User: The starting design is a 65-residue minibinder: SPYGYIFIDWPGGMLIVPYDRYSEEEIVQILEDMFKNSGVSDEEFERIVDRALREVRRLRRARRQ
Its target is a bacterial RelE/ParE family toxin from a type II toxin-antitoxin system: TGQKVFPKSLEDEVAVEINRLQYGLSPLRKTKAMNGLGQGVIEWVKNGKPAYRMVYVVGKKAVYVLHAFSKTSDGTPKSEEDTIKLRYKMLPKDF
How does the binder sit?

Reply: Its second strand pairs with a target strand, Met14 and Ile16 making backbone hydrogen bonds to target Val65 and Val63. Binder Tyr3 and Tyr5 lie against the target helix around Ala15, while the binder's first helix meets target Lys61, Tyr64 and Pro92. All structures and binding effects here are computed predictions, not measurements.

User: Binder Tyr5 touches target Ala15 and Ile18, and Gly12 grazes target Arg87. Is Tyr5 to Trp with Gly12 to Trp expected to increase affinity?

Reply: No change is expected. Trp5 reaches target Gln22 and Trp12 meets target Arg87 and Met90, but binder Trp10 loses contacts, perhaps offsetting the additions.

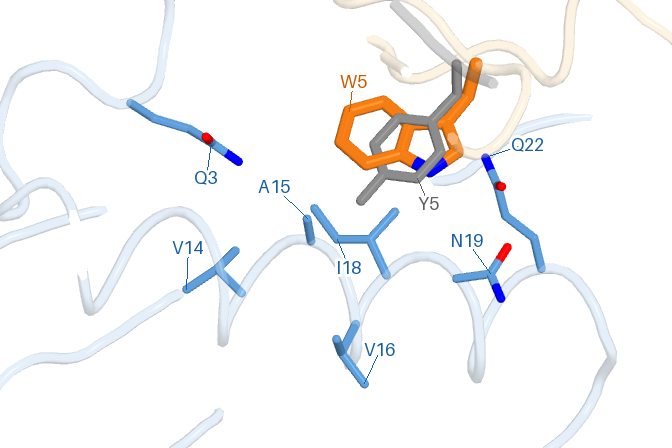
Tyr5 to Trp, old side chain gray and new orange, with target residues including Ala15, Ile18 and Gln22 in blue. Only one of the repeated predictions is pictured each time, with dashes for its possible hydrogen bonds; the text counts only contacts that most of the models share.

User: Binder Trp10 rests on target Met90 and Leu91, and Arg21 on target Tyr23. Say we change Trp10 to Phe and Arg21 to Asp: gain, loss or no real change?

Reply: A predicted loss. No reliable binding arrangement emerges, so contacts cannot explain it.

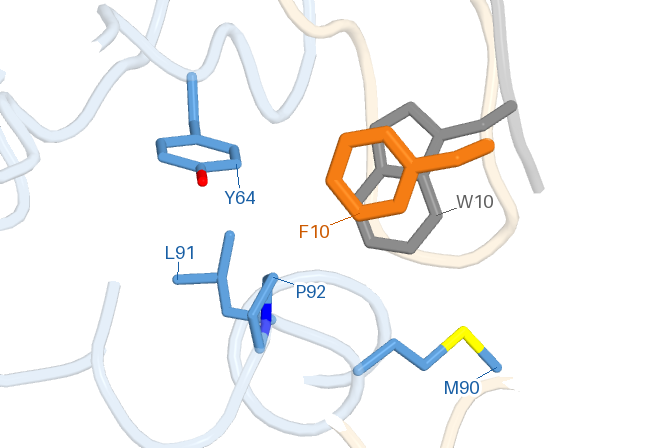
Trp10 to Phe, near target Met90 and Leu91.

User: Binder Tyr3 touches target Ala15, Val16 and Asn19, and Tyr5 hydrogen-bonds to that alanine's backbone. Gain, loss or no change from Tyr3 to Gln with Tyr5 to Phe?

Reply: No change is predicted. Both still touch target Ala15, and Phe5 also covers target Ile18 and Asn19, suggesting the Tyr5 hydroxyl is dispensable here.

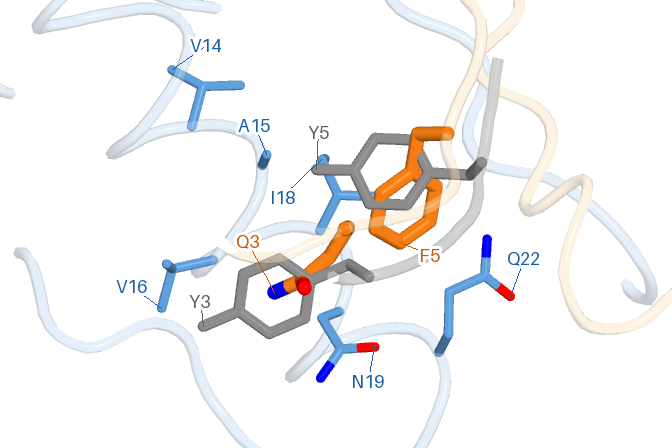
Tyr3 to Gln and Tyr5 to Phe, near target Ala15, Ile18 and Asn19.

User: Binder Gly13 skims target Val65, and Ile30 touches target Lys61. Which binds more tightly, the starting design or Gly13 to Asn with Ile30 to Arg?

Reply: The starting design is predicted to. The variant cannot be placed reliably. Arginine beside lysine could cause repulsion, but neither substitution is isolated.

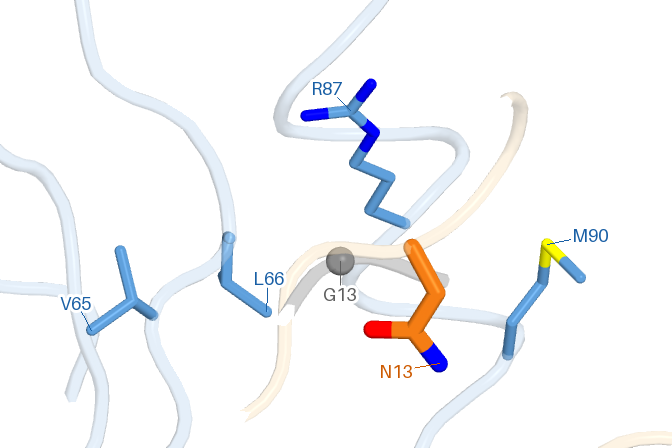
Gly13 to Asn, near target Val65, Leu66 and Arg87.

User: Binder Glu55, in the second helix, has no stable target contact. How would Glu55 to Asp affect complex formation?

Reply: It is predicted to be unaffected. Asp55 keeps the charge and likewise stays off the interface.

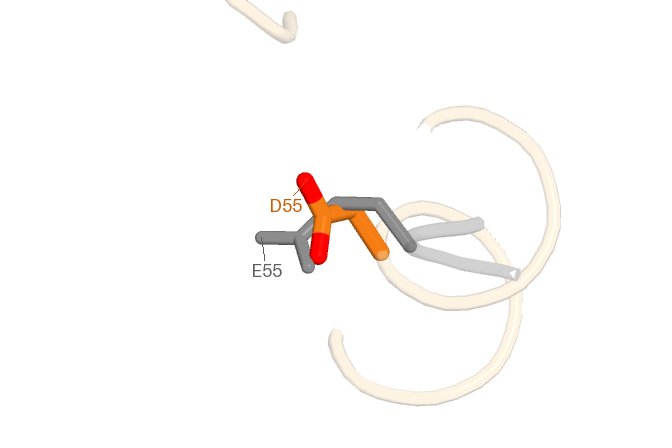
Glu55 to Asp, with no target residue nearby.

User: Binder Met34, in the first helix, leans on target Tyr64 and Pro92. Does Met34 to Ala strengthen binding?

Reply: Yes, predicted binding is far stronger, and this becomes the working design. Ala34 hardly reaches those residues, yet binder Tyr5 gains target Asn19 and Gln22, and binder Phe7 gains target Ile18. Removing bulk may let the binder settle better against the target helix.

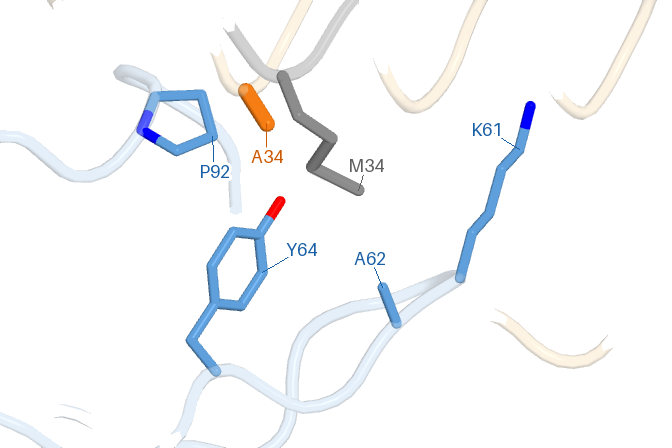
Met34 to Ala, near target Tyr64 and Pro92.

User: Binder Phe7 now touches target Ile18, and Leu15 target Tyr64. Is Phe7 to Val with Leu15 to Phe expected to increase affinity?

Reply: No, a decrease is expected. Phe15 keeps its partner, but Val7 loses contact, possibly being too short to reach the helix.

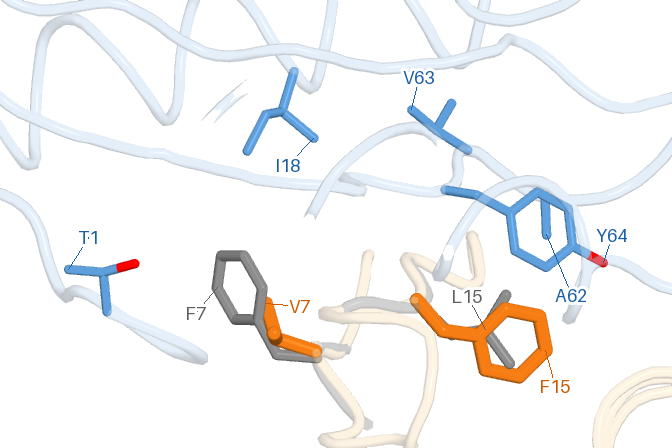
Phe7 to Val and Leu15 to Phe, near target Ile18 and Tyr64.

User: Binder Tyr5 contacts target Ala15, Ile18, Asn19 and Gln22, while Met14 touches target Thr1 and Gln3. Say we change Tyr5 to Pro and Met14 to Phe: what happens to binding?

Reply: A large predicted loss. Phe14 preserves the strand pairing, but Pro5 retains only target Gln22. Proline lacks a backbone NH and may distort the first strand, though either substitution could contribute.

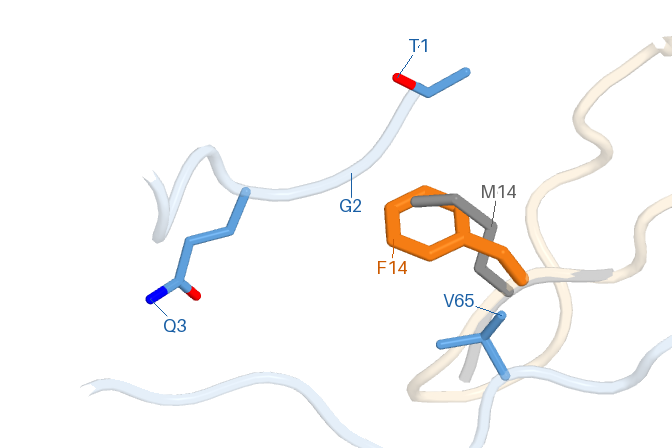
Met14 to Phe, near target Thr1, Gln3 and Val65.

User: Binder Arg21, in a loop, touches target Tyr23 and hydrogen-bonds to the backbone of target Gln22. Gain, loss or no change from Arg21 to Gln?

Reply: A loss is predicted. Gln21 only brushes the tyrosine and loses the hydrogen bond, perhaps through its shorter reach.

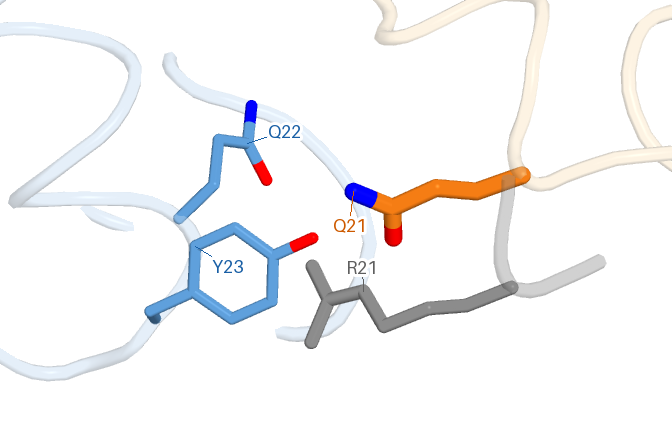
Arg21 to Gln, near target Gln22 and Tyr23.

User: Binder Arg21 has those same contacts, and Tyr3 lies along the target helix. Which binds more tightly, the working design or Tyr3 to Asn with Arg21 to Asp?

Reply: The working design, by prediction. Asn3 has no lasting contact and Asp21 scarcely reaches target Tyr23, so both shorter side chains may cost packing.

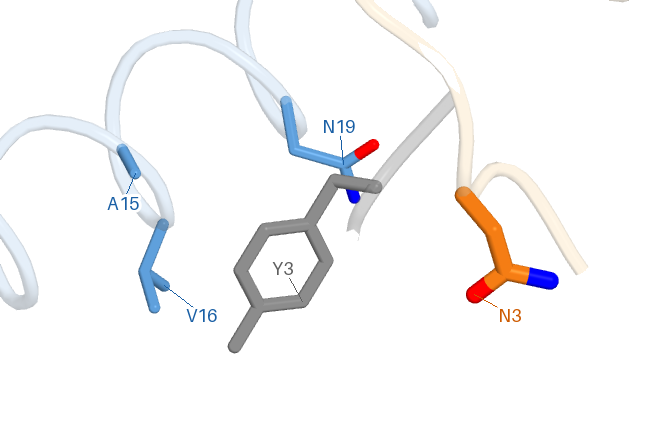
Tyr3 to Asn, near target Ala15, Val16 and Asn19.

User: Binder Ile6, in the first strand, makes no consistent target contact. Predict the effect of Ile6 to Leu on complex formation.

Reply: It is predicted to be disfavored. Leu6 also stays off the target, but neighboring Tyr5 and Phe7 shift their contacts. Leucine's weaker preference for strands might be responsible.

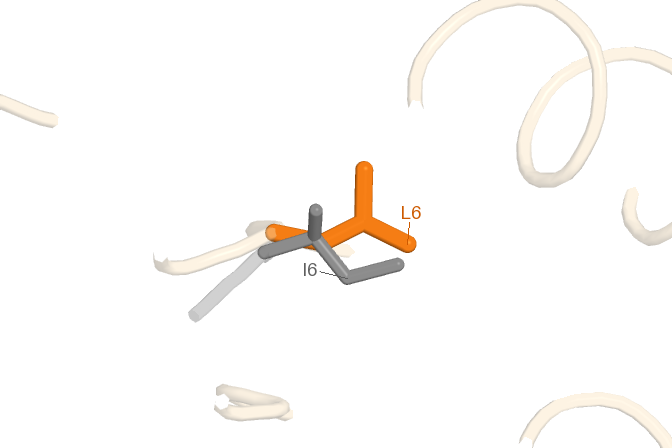
Ile6 to Leu, with no target residue nearby.

User: Binder Asp9 touches target Thr1, and Leu15 target Tyr64. Does Asp9 to Gly with Leu15 to Gln strengthen binding?

Reply: No, modelled binding weakens. Gly9 loses contact, and Gln15 trades the tyrosine for target Val65. A floppier strand or lost hydrophobic packing could explain it.

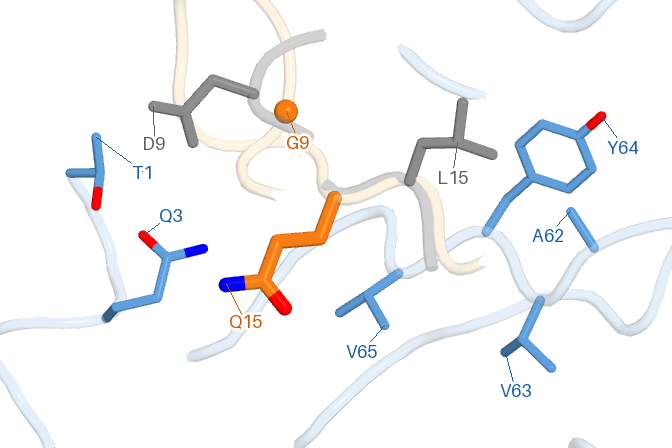
Asp9 to Gly and Leu15 to Gln, near target Thr1, Tyr64 and Val65.

User: Binder Ile16 nestles among target Ile18, Val63 and Val65. Is Ile16 to Phe expected to increase affinity?

Reply: No change is expected. Phe16 keeps the strand pairing and still covers target Ile18 and Val65, so this hydrophobic patch apparently accepts a ring.

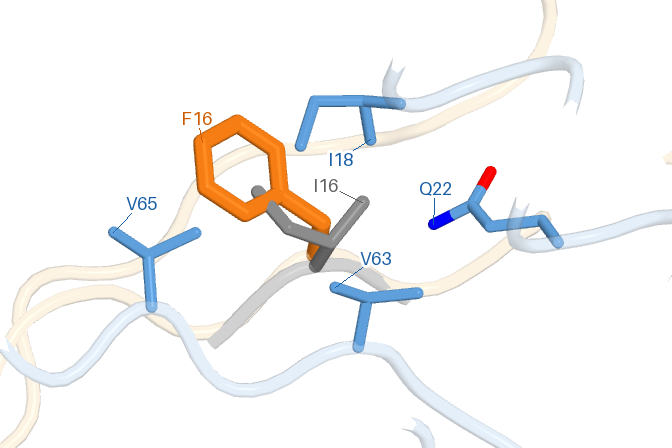
Ile16 to Phe, near target Ile18, Val63 and Val65.

User: Binder Arg21 contacts target Gln22 and Tyr23, while Phe35, in the first helix, has no stable target contact. Say we change Arg21 to Gln and Phe35 to Arg: gain, loss or no real change?

Reply: A predicted gain, and both join the working design. Neither new residue holds the target, but binder Tyr5 now hydrogen-bonds to target Gln22, and binder Phe7 moves onto target Glu11 and Val14. Since Gln21 alone fares worse, Arg35 or the combination probably helps indirectly.

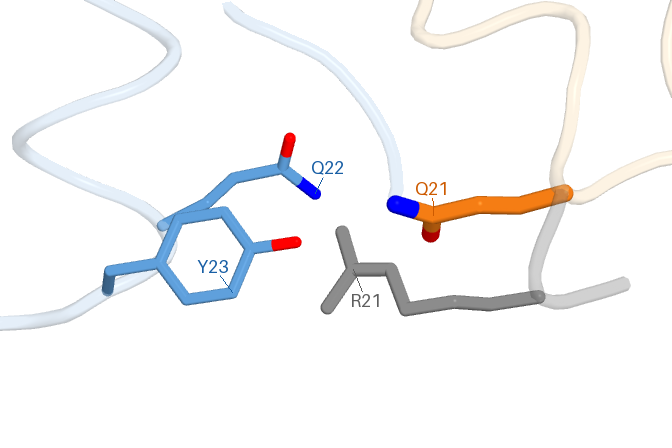
Arg21 to Gln, near target Gln22 and Tyr23.

User: Binder Tyr5 now touches target Ala15 and Ile18 and hydrogen-bonds to target Asn19 and Gln22. Gain, loss or no change from Tyr5 to Val?

Reply: No change is predicted, so tyrosine stays. Val5 touches only target Ala15, suggesting those hydrogen bonds are not essential.

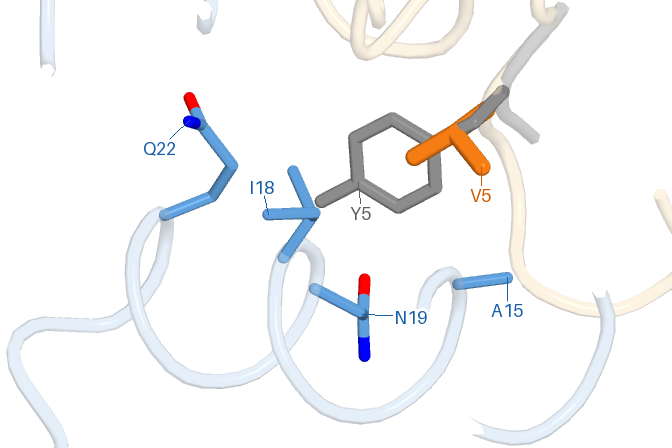
Tyr5 to Val, near target Ala15, Ile18, Asn19 and Gln22.

User: Binder Tyr5 has those same contacts, and Asp9 grazes target Lys4. Which binds more tightly, the working design or Tyr5 to Ile with Asp9 to Thr?

Reply: The working design, by a wide predicted margin. Ile5 touches target Ala15 and Ile18, and Thr9 nothing consistently. Tolerance of Val5 casts suspicion on Thr9, but the contacts leave this trial unexplained.

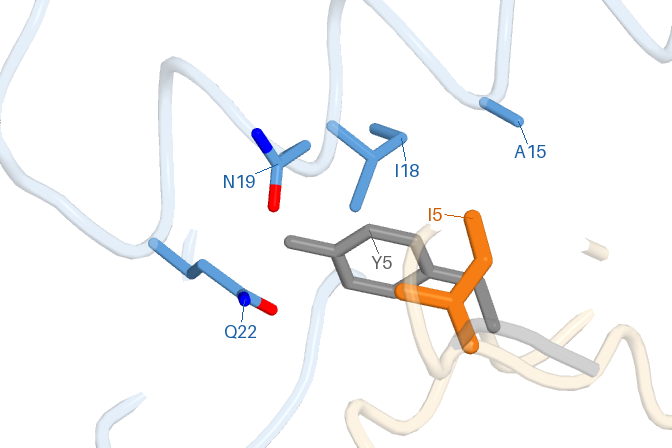
Tyr5 to Ile, near target Ala15 and Ile18.

User: Binder Ile16 still sits against target Ile18, Val63 and Val65. Predict the effect of Ile16 to Val on complex formation.

Reply: It is predicted to be strongly disfavored. Val16 keeps its backbone pairing but loses packing against both target valines, and binder Tyr5 and Phe7 lose helix contacts. One carbon fewer probably leaves the patch underfilled.

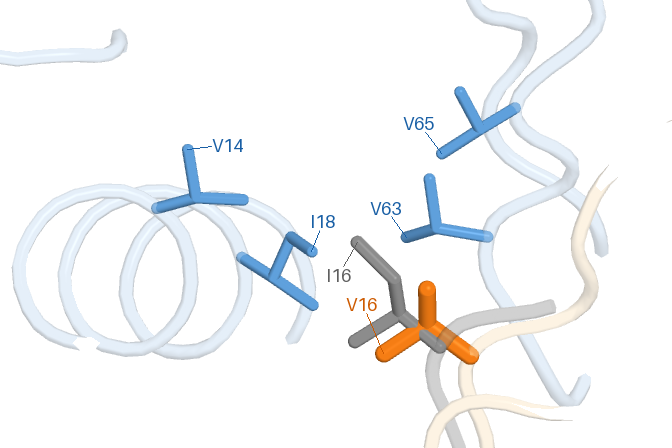
Ile16 to Val, near target Ile18, Val63 and Val65.

User: Which design is best overall?

Reply: The one carrying Met34 to Ala, Arg21 to Gln and Phe35 to Arg, predicted to bind far better than the start, with a confidently modelled interface: SPYGYIFIDWPGGMLIVPYDQYSEEEIVQILEDARKNSGVSDEEFERIVDRALREVRRLRRARRQ

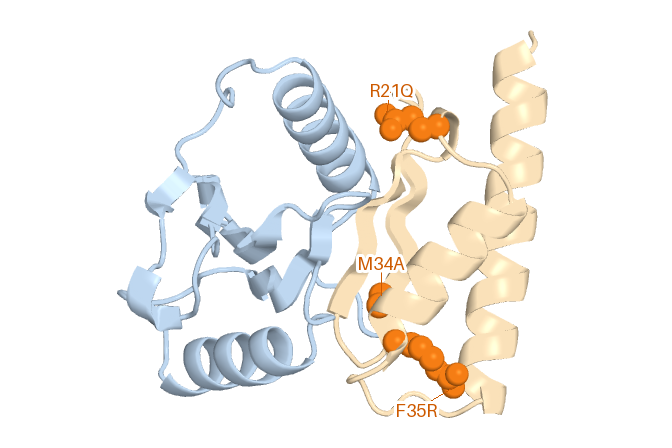
The final complex, target pale blue and binder pale orange, with substituted side chains as orange spheres.

User: What does this target want from a binder?

Reply: The predictions favor a strand paired with target Val65 and Val63 through binder positions 14 and 16. Position 16 suits a large hydrophobic side chain, isoleucine or phenylalanine, with Leu15 beside it on target Tyr64. Binder Tyr3, Tyr5 and Phe7 cover the target helix, although position 5 tolerates valine. At the edges, binder Tyr22 and Ile30 meet target Lys61, and binder Asn37 hydrogen-bonds to the backbone of target Leu91.

They also favor a small alanine at binder position 34, and Gln21 together with Arg35. They argue against binder Val16, Leu6 and Gln21 alone and, less certainly because the substitutions come in pairs, against proline at 5, shrinking Phe7 or replacing Asp9.